Fitting a nanobody to CheC

How does a binder grip a surface where oily side chains lie among acids and bases? Covering the oily ones is favorable, but a neighboring charge that loses its water needs a partner in return. That is the problem posed by this largely helical site on CheC, annotated as an inhibitor of MCP methylation.

The target sequence is: MTLMVDIRKLSFINEMAKVGTNGVADNMTKLTGQDAQMEVMKTNFIDVDDLDSQLEPGKRVGVRVRLLNPPHGHILILFPEESAKKITAIMLNDVVDDMSDVSGKMARSAVEEMGNMMASGFIDGWADVMGRMIDTAAPQLVYAPGEEIVTRTAGLGNDDLALFFDSDLTVPSYQIEAEIYAFPDLEEFVELVNGIDVQPA

The starting nanobody is: QVQLQESGGGLVQAGGSLRLSCAASAALSDLAIVGWYRQAPGKERAAAAAANILGNTKAADSVKGRFTISRDNAKNTVYLQMNSLKPEDTAVYYCAALTVEFDFNGYWGQGTQVTVSS

The predicted pose of the binder on its target:
């Protein structure tokens, strides 16, 4: 099977990236109460073995969300440890006063919920353009070197080539950083794009 | 692993003041949240005051205006200034901290007794 994208459908791919980007940034802004900055996500077609060329070294706290409807795939949100500490503080600000205990489970849940809400913003953007809901599995928290998380997630697709969207997000007032990836199934995404009527809305 | 050591507890008369200290074995910048909790006889442990890495502080309603949490990053020490003490403030006071590094863990000190007499 030949995986080809008609060049006339590039505007649809750009719209998908744009609405996904806006969804992530809007939800991050709502959750932190501070402006989030994120460039429109880049579209990548690369050999899975070459993914590590852009990755900064170090451990990341990752939130991975699996898509349960076509296009299947994963959304991945990666936080440096310093950002994860700040997210924990933000998400738990109103809850700490009511607790009789302080536990690591609460910190994990705070970061997991932040990442899940960011992924939901991306997914809602795509769902709006596609005209249907996209269901997700429960988020998965991962803590490992960022290269390992990204390459493992890309490898779930069973192909030598990876299709993914990525960008960096910042919240400058808090000096929070995040790396955002979307890994839709390559064949399903190409079929989605090729099946779209490119008439003006 | 973070170790927390409280000091400064004791016996004080109502209306008096105490300052509790909590020495941390890690830099305070490694702690997402740090705070003071207290457990009065026969009651559950409850938050008294907390500070987070973003600089926000909170105090429980029962101690607001009387208790102030502060940090000394150079000494890796967190303080609880307790003013206008009442007999109801009698409790064991614990320092607690929450990290994200490695394993998202919570740590507690051994506690220091504060007794406020009439």
């Amino acid at each position: 099977m030949t995986l080809m994208v008609d060049i006339r459908k590039l505007s649809f791919i750009n719209e998908m990236a744009k609405v996904g980007t806006n969804g992530v940034a809007d939800n991050m802004t709502k959750l932190t109460g501070q402006d989030a900055q994120m460039e429109v996500m880049k579209t990548n077609f690369i050999d899975v073995d070459d993914l590590d060329s852009q990755l900064e070294p170090g451990k990341r706290v990752g939130v991975r969300v699996r898509l349960l409807n076509p296009p299947h795939g994963h959304i991945l949100i990666l936080f440096p440890e310093e950002s994860a500490k700040k997210i924990t503080a933000i998400m738990l600000n109103d809850v700490v006063d009511d607790m009789s205990d302080v536990s690591g489970k609460m910190a994990r849940s705070a970061v997991e919920e932040m990442g899940n809400m960011m992924a939901s913003g991306f997914i809602d953007g795509w769902a709006d353009v596609m005209g249907r809901m996209i269901d997700t599995a429960a988020p998965q928290l991962v803590y490992a070197p960022g290269e390992e998380i990204v390459t493992r997630t890309a490898g779930l697709g069973n192909d030598d080539l990876a299709l993914f969207f990525d960008s960096d997000l910042t919240v400058p007032s808090y000096q929070i950083e995040a790396e955002i990836y979307a890994f839709p199934d390559l064949e399903e995404f190409v079929e989605l794009v090729n099946g779209i009527d490119v008439q003006p809305a | 692993q973070v170790q927390l050591q409280e000091s400064g507890g004791g016996l004080v008369q109502a209306g008096g003041s105490l300052r509790l200290s909590c020495a941390a074995s890690a830099a305070l910048s490694d702690l997402a949240i740090v705070g003071w909790y207290r457990q009065a006889p026969g009651k559950e442990r409850a938050a008294a005051a907390a500070a987070n890495i973003l600089g926000n502080t909170k105090a429980a309603d029962s101690v607001k205006g009387r208790f102030t949490i502060s940090r000394d990053n150079a000494k890796n020490t967190v303080y609880l200034q307790m003013n206008s003490l009442k007999p109801e403030d009698t409790a064991v006071y614990y320092c607690a901290a929450l990290t994200v590094e490695f394993d998202f863990n919570g740590y507690w000190g051994q506690g220091t007794q504060v007794t406020v007499s009439s």

Residues are numbered sequentially along each chain, not by an antibody scheme. All structures and binding effects here are predicted by computation, not measured in a laboratory. Mutations are always in the binder, and each mutant is compared with the parent sequence, the best design up to that point.

If I introduce S29I/T99E, does predicted binding go down? Yes, it drops sharply. In the parent, binder S29 in CDR1 makes a backbone hydrogen bond to target K85, while binder T99 in CDR3 only grazes target A107. The mutant cannot be placed reliably on the target, so its contacts are unknown. Added bulk at 29 or the new charge at 99 could be responsible.

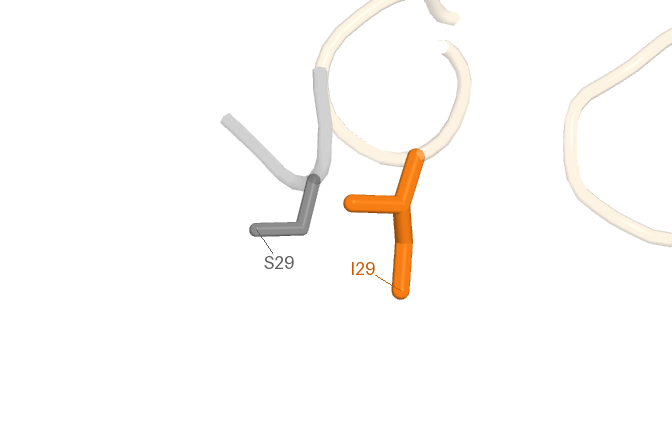
S29I is shown with the old side chain gray and the new one orange; target residues are blue in these close-ups, though none is near enough to appear here. Throughout, dashed lines are the polar contacts of just the one model drawn; the text counts only contacts that most of the models share.

Tell me whether F104M/G106E gains or loses affinity for the target. It is predicted to lose a great deal. Binder F104 in CDR3 lies against target V61, G104, A107, R108 and L141, with a backbone hydrogen bond to that glycine. Binder G106 skims target V102, S103 and G104. No dependable complex emerges, perhaps because methionine cannot replace a flat ring, or because glutamate crowds a place that held no side chain.

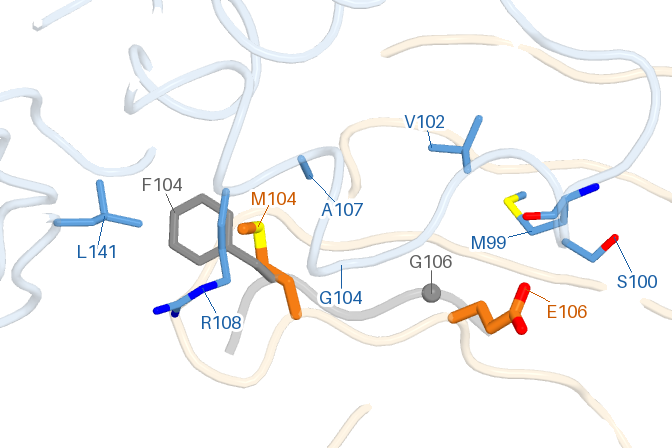
F104M/G106E is shown with target M99, S100, V102, G104, A107, R108 and L141.

Would T99V/E101D outcompete the parent sequence? No, it is predicted to lose. Binder T99 has little contact to give up, and binder E101, also in CDR3, sits against the like-charged target E81. Aspartate shortens that side chain but keeps its charge, while valine removes the hydroxyl at 99. The mutant's placement is uncertain, and the old contacts do not explain the loss.

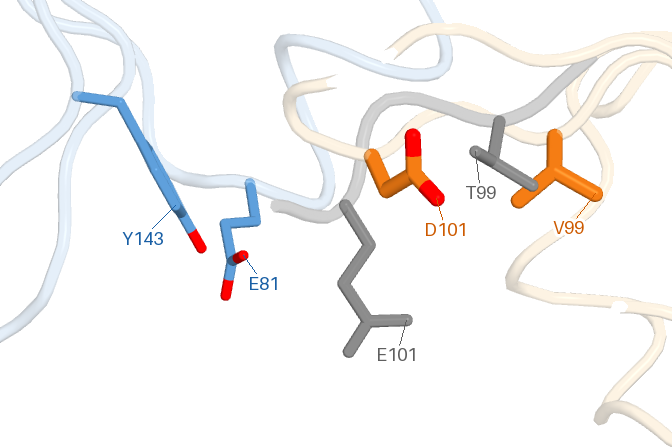
T99V/E101D is shown with target E81 and Y143.

With L98F/E101D, does computed binding go down? Yes, steeply, and no trustworthy complex forms in the model. Binder L98 in CDR3 nestles against target V102, S103 and A107, where a rigid ring may not fit. This mutant fares worse than the other carrying E101D, which casts suspicion on L98F without isolating it.

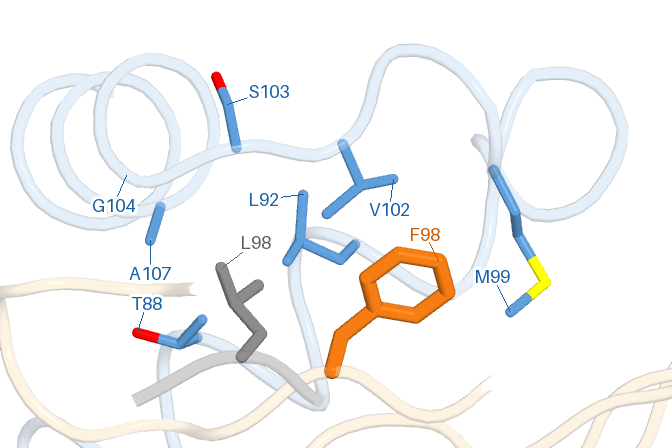
L98F is shown with target T88, L92, M99, V102, S103, G104 and A107.

Does A32L/L54G gain or lose affinity? The prediction is a large loss, with no settled binding position. Binder A32 in CDR1 rests on target K85 and T88, and binder L54 in CDR2 covers target K86, A89, I90 and Y174. Leucine may overfill the first spot, while glycine removes the side chain that covers the second.

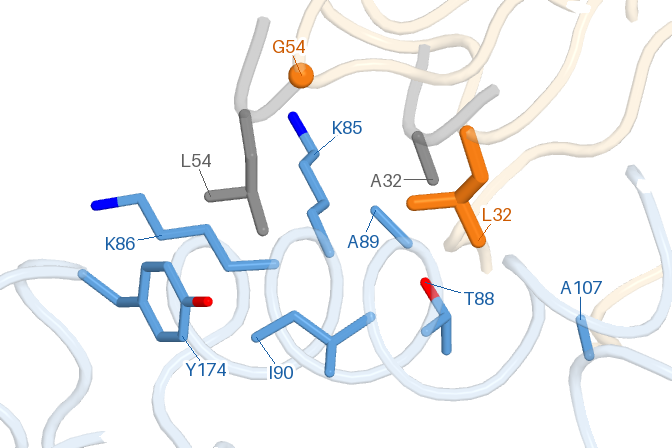
A32L/L54G is shown with target K85, K86, T88, A89, I90, A107 and Y174.

Would A50Q/L54V beat the parent to the target? No, it is expected to bind less well. Binder A50 in CDR2 just brushes target V96, so glutamine brings a long polar group toward an oily neighbor. Valine at 54 stays hydrophobic but may not reach target I90 and Y174 as leucine does. Both explanations are inferences, as the mutant has no reliable modelled position.

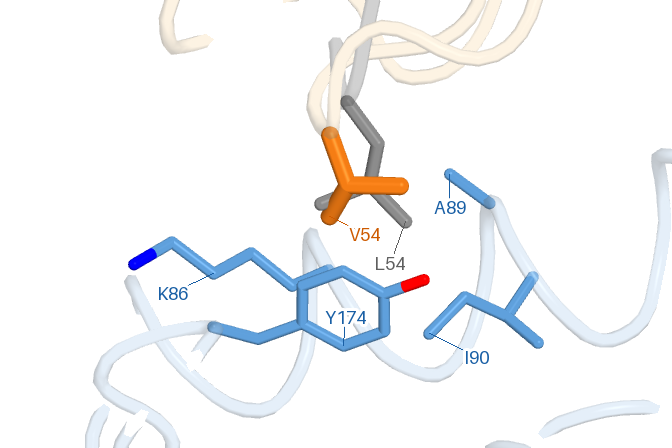
L54V is shown with target K86, A89, I90 and Y174.

If I introduce L54G/G106L, does predicted binding fall? Yes, a long way, and again the complex is unresolved. The binder gives up its leucine beside target I90 and Y174 and adds one where G106 lay near target V102, S103 and G104. Both mutants carrying L54G fare badly, as do both that enlarge G106, so either change could be enough.

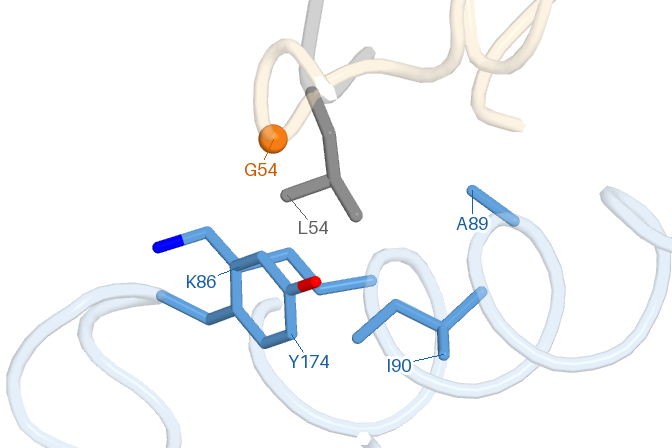
L54G is shown with target K86, A89, I90 and Y174.

Tell me whether I33F/A97D gains or loses affinity. It loses heavily in the prediction and finds no convincing fit. Binder I33 in CDR1 meets target L92 and V96, and binder A97 at the base of CDR3 lightly touches target V102. These partners are all hydrocarbon. The ring may be the wrong shape for them, and none can compensate an aspartate for lost water.

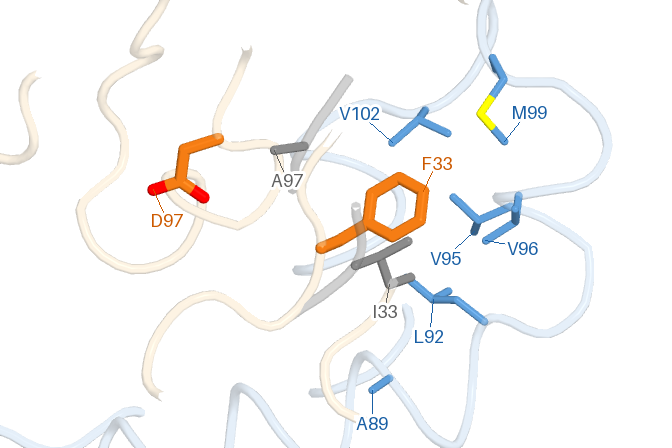
I33F/A97D is shown with target A89, L92, V95, V96, M99 and V102.

Would L98M/F104Y outcompete the parent sequence? No, it is predicted to lose by a wide margin. Both mutations look conservative, but binder L98 and F104 flank target A107 and supply much of CDR3's packing. Methionine is more flexible than leucine, and tyrosine may push a hydroxyl toward the oily target V61 and L141. With no credible complex to inspect, I can only infer that this region is particular about shape.

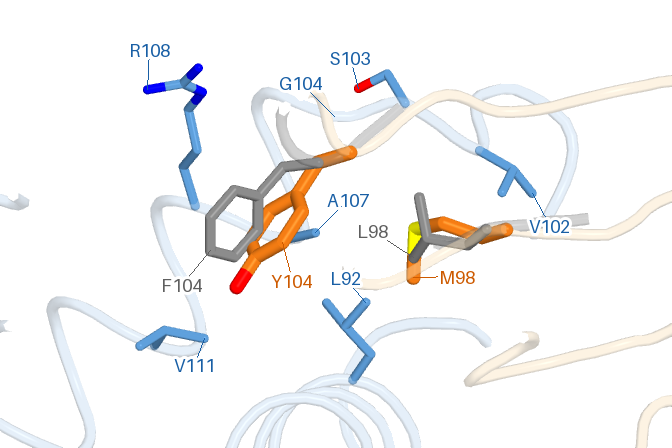
L98M/F104Y is shown with target L92, V102, S103, G104, A107, R108 and V111.

If I introduce F102Y/D103N, does predicted binding go down? No, it goes up greatly. In CDR3, binder residue 102 grazes target Y143 with either ring. Binder D103 has a backbone hydrogen bond to target R108, whereas N103 only brushes R108 and Y143. Binder L98 also loses contact with target A107, and binder F104 loses its backbone hydrogen bond to target G104. These contacts do not explain the gain, though an added hydroxyl and one less charge might suit the loop's conformation. Both mutations enter the parent sequence.

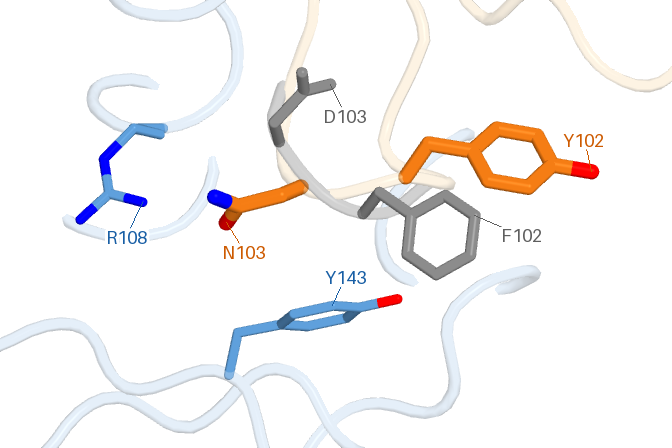
F102Y/D103N is shown with target R108 and Y143.

Does I53V/N105S gain or lose affinity against this new parent? It is predicted to gain. In CDR2, binder V53 leans on target K85 and K86 just as isoleucine does, so the smaller side chain seems sufficient to meet the lysines' hydrocarbon stems. In CDR3, binder N105 skims target S103 and G104, and serine skims only G104. A salt bridge that the parent makes between binder E101 and target K85 disappears, so the contacts offer no clear reason for the improvement. Both mutations are carried forward.

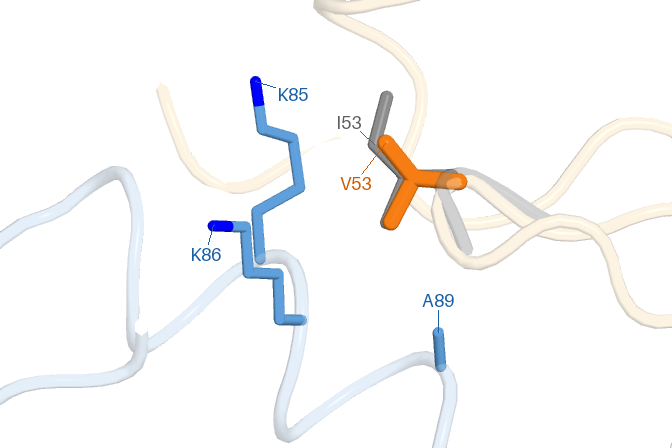
I53V is shown with target K85, K86 and A89.

Would A96L/F104D outcompete the parent? No, it is expected to fall far behind, with no dependable placement. Binder A96 in CDR3 sits against target V102, where leucine may be too large. Binder F104 now reaches target V111 as well as V61, G104, A107, R108 and L141. Aspartate could in principle pair with that arginine, but it gives up the ring and puts a charge among mostly nonpolar neighbors.

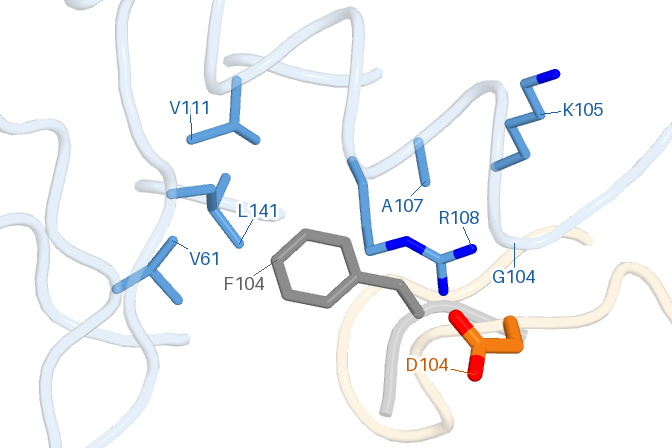
F104D, overlaid on the parent's pose, is shown with target V61, G104, K105, A107, R108, V111 and L141.

With D30E/V53D, does computed binding go down? Yes, severely. Binder D30 in CDR1 began in a salt bridge with target K85 but now lies near the like-charged target E82, and glutamate keeps that charge. Aspartate at 53 might seem a match for target K85 and K86, yet no reliable complex results. Since isoleucine and valine both serve there, the position probably needs nonpolar contact more than an opposite charge.

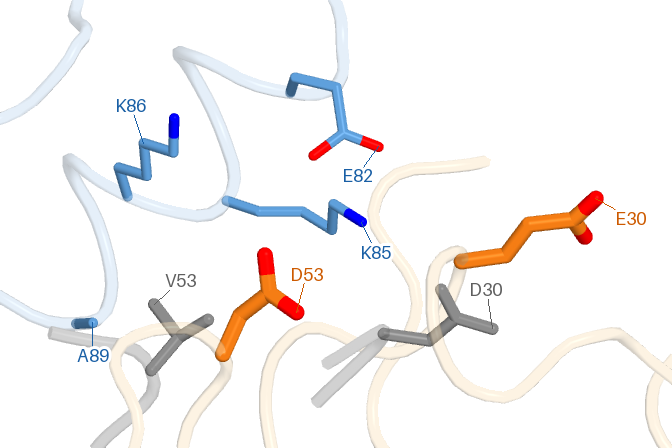
D30E/V53D is shown with target E82, K85, K86 and A89.

Tell me whether D30E/L54F gains or loses affinity. It loses affinity in the prediction. Binder E30 is clear of target E82 and just touches K85. Binder F54 keeps leucine's contacts with target K86, I90 and Y174 and adds A89. Nearby, binder K58 gains a hydrogen bond to the backbone of target N93 but stops resting on D97. The contacts do not account for the decline, a reminder that touching more residues need not mean fitting better.

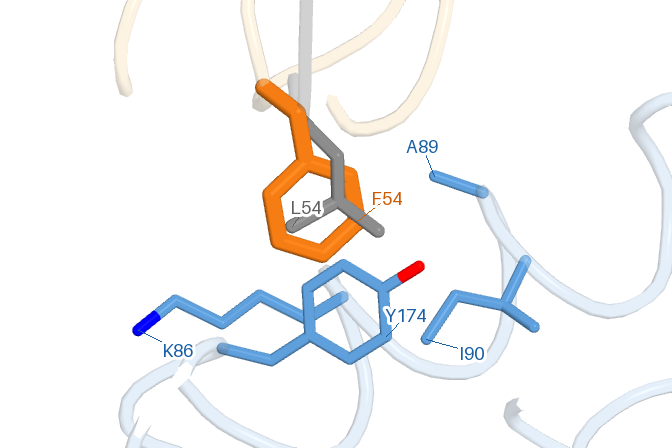
L54F is shown with target K86, A89, I90 and Y174.

Would D30N/A50P win out over the parent sequence? No, it is predicted to lose badly and cannot be placed with confidence. Asparagine at binder position 30 removes the charge near target E82, which ought to ease repulsion. Binder A50, however, now sits against target V96, and proline removes a backbone NH and may distort the strand leading into CDR2. That cost could mask any benefit at 30.

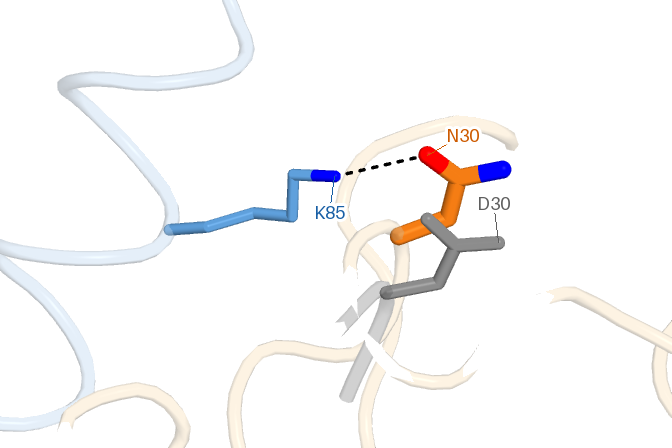
D30N is shown with target K85.

If I introduce I33L/L98A, does predicted binding drop? Yes, sharply, leaving no well-defined complex. Binder I33 lies across target A89, L92 and V96, and leucine offers the same volume with different branching. Alanine at 98 removes most of the side chain that meets target V102 and S103. Larger, more flexible and smaller replacements for binder L98 have all appeared in losing mutants, suggesting a close fit.

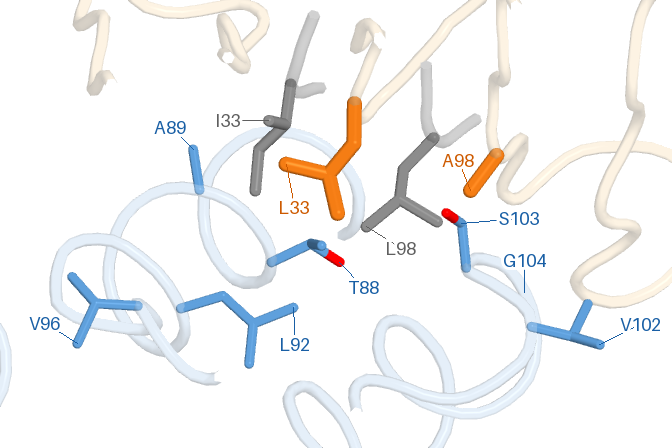
I33L/L98A is shown with target T88, A89, L92, V96, V102, S103 and G104.

Does L31F/K58R gain or lose affinity? It is predicted to gain. Binder residue 31 in CDR1 only grazes target K85, before and after. In CDR2, binder K58 lies along target N93, V96 and D97 and forms a salt bridge with D94. Arginine keeps that bridge and the packing on N93 and V96, turns the D97 contact into another salt bridge, and hydrogen bonds to the backbone of N93. Its broad guanidinium group, able to serve several acceptors at once, is the likelier cause, though it is not tested alone. Both mutations are kept.

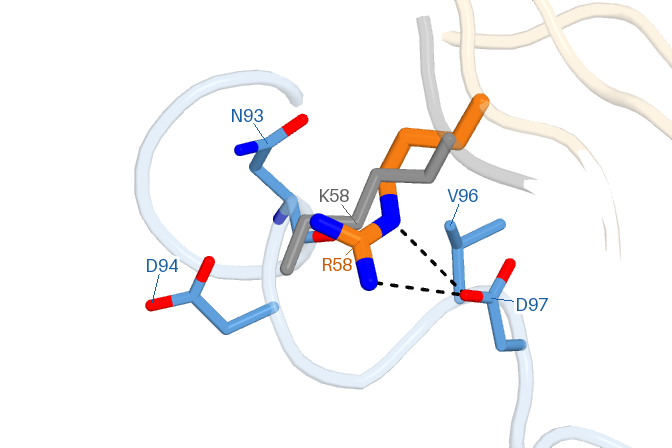
K58R is shown with target N93, D94, V96 and D97.

The best design overall is L31F/I53V/K58R/F102Y/D103N/N105S, predicted to bind far better than the start through a confidently modelled interface.

Its sequence is: QVQLQESGGGLVQAGGSLRLSCAASAALSDFAIVGWYRQAPGKERAAAAAANVLGNTRAADSVKGRFTISRDNAKNTVYLQMNSLKPEDTAVYYCAALTVEYNFSGYWGQGTQVTVSS

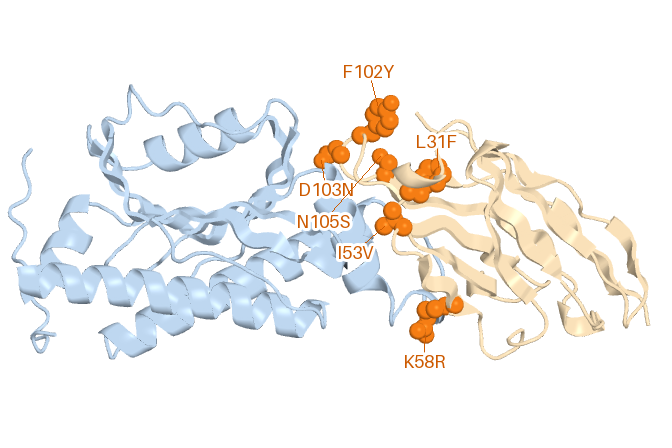
The whole final complex is shown with the target pale blue, the binder pale orange and the side chains that differ from the start as orange spheres.

What, then, does CheC want from a binder? The predictions favor closely fitted hydrophobic side chains: phenylalanine at binder 104 against target V61, A107, R108 and L141, leucine at 98 against target V102 and S103, isoleucine at 33 against target L92, and leucine at 54 against target I90 and Y174. Binder 53 suits a modest nonpolar residue beside target K85 and K86, and 58 suits arginine facing target D94 and D97. At the edge of CDR3, the favored residues are polar and uncharged: binder Y102, N103 and S105, with N103 finally resting on target Y143.

The framework contributes too, although none of these mutants tests it. Binder Y37 and W108 cover target V102, while binder R45 forms a salt bridge with target D101 and W108 hydrogen bonds to it.

The predictions disfavor reshaping the hydrophobic anchors, even conservatively, placing acids at binder 53, 97 or 104, and enlarging the small binder residues A32, A50, A96 and G106. Because every mutation comes paired with another, these preferences are inferences from the pattern as a whole.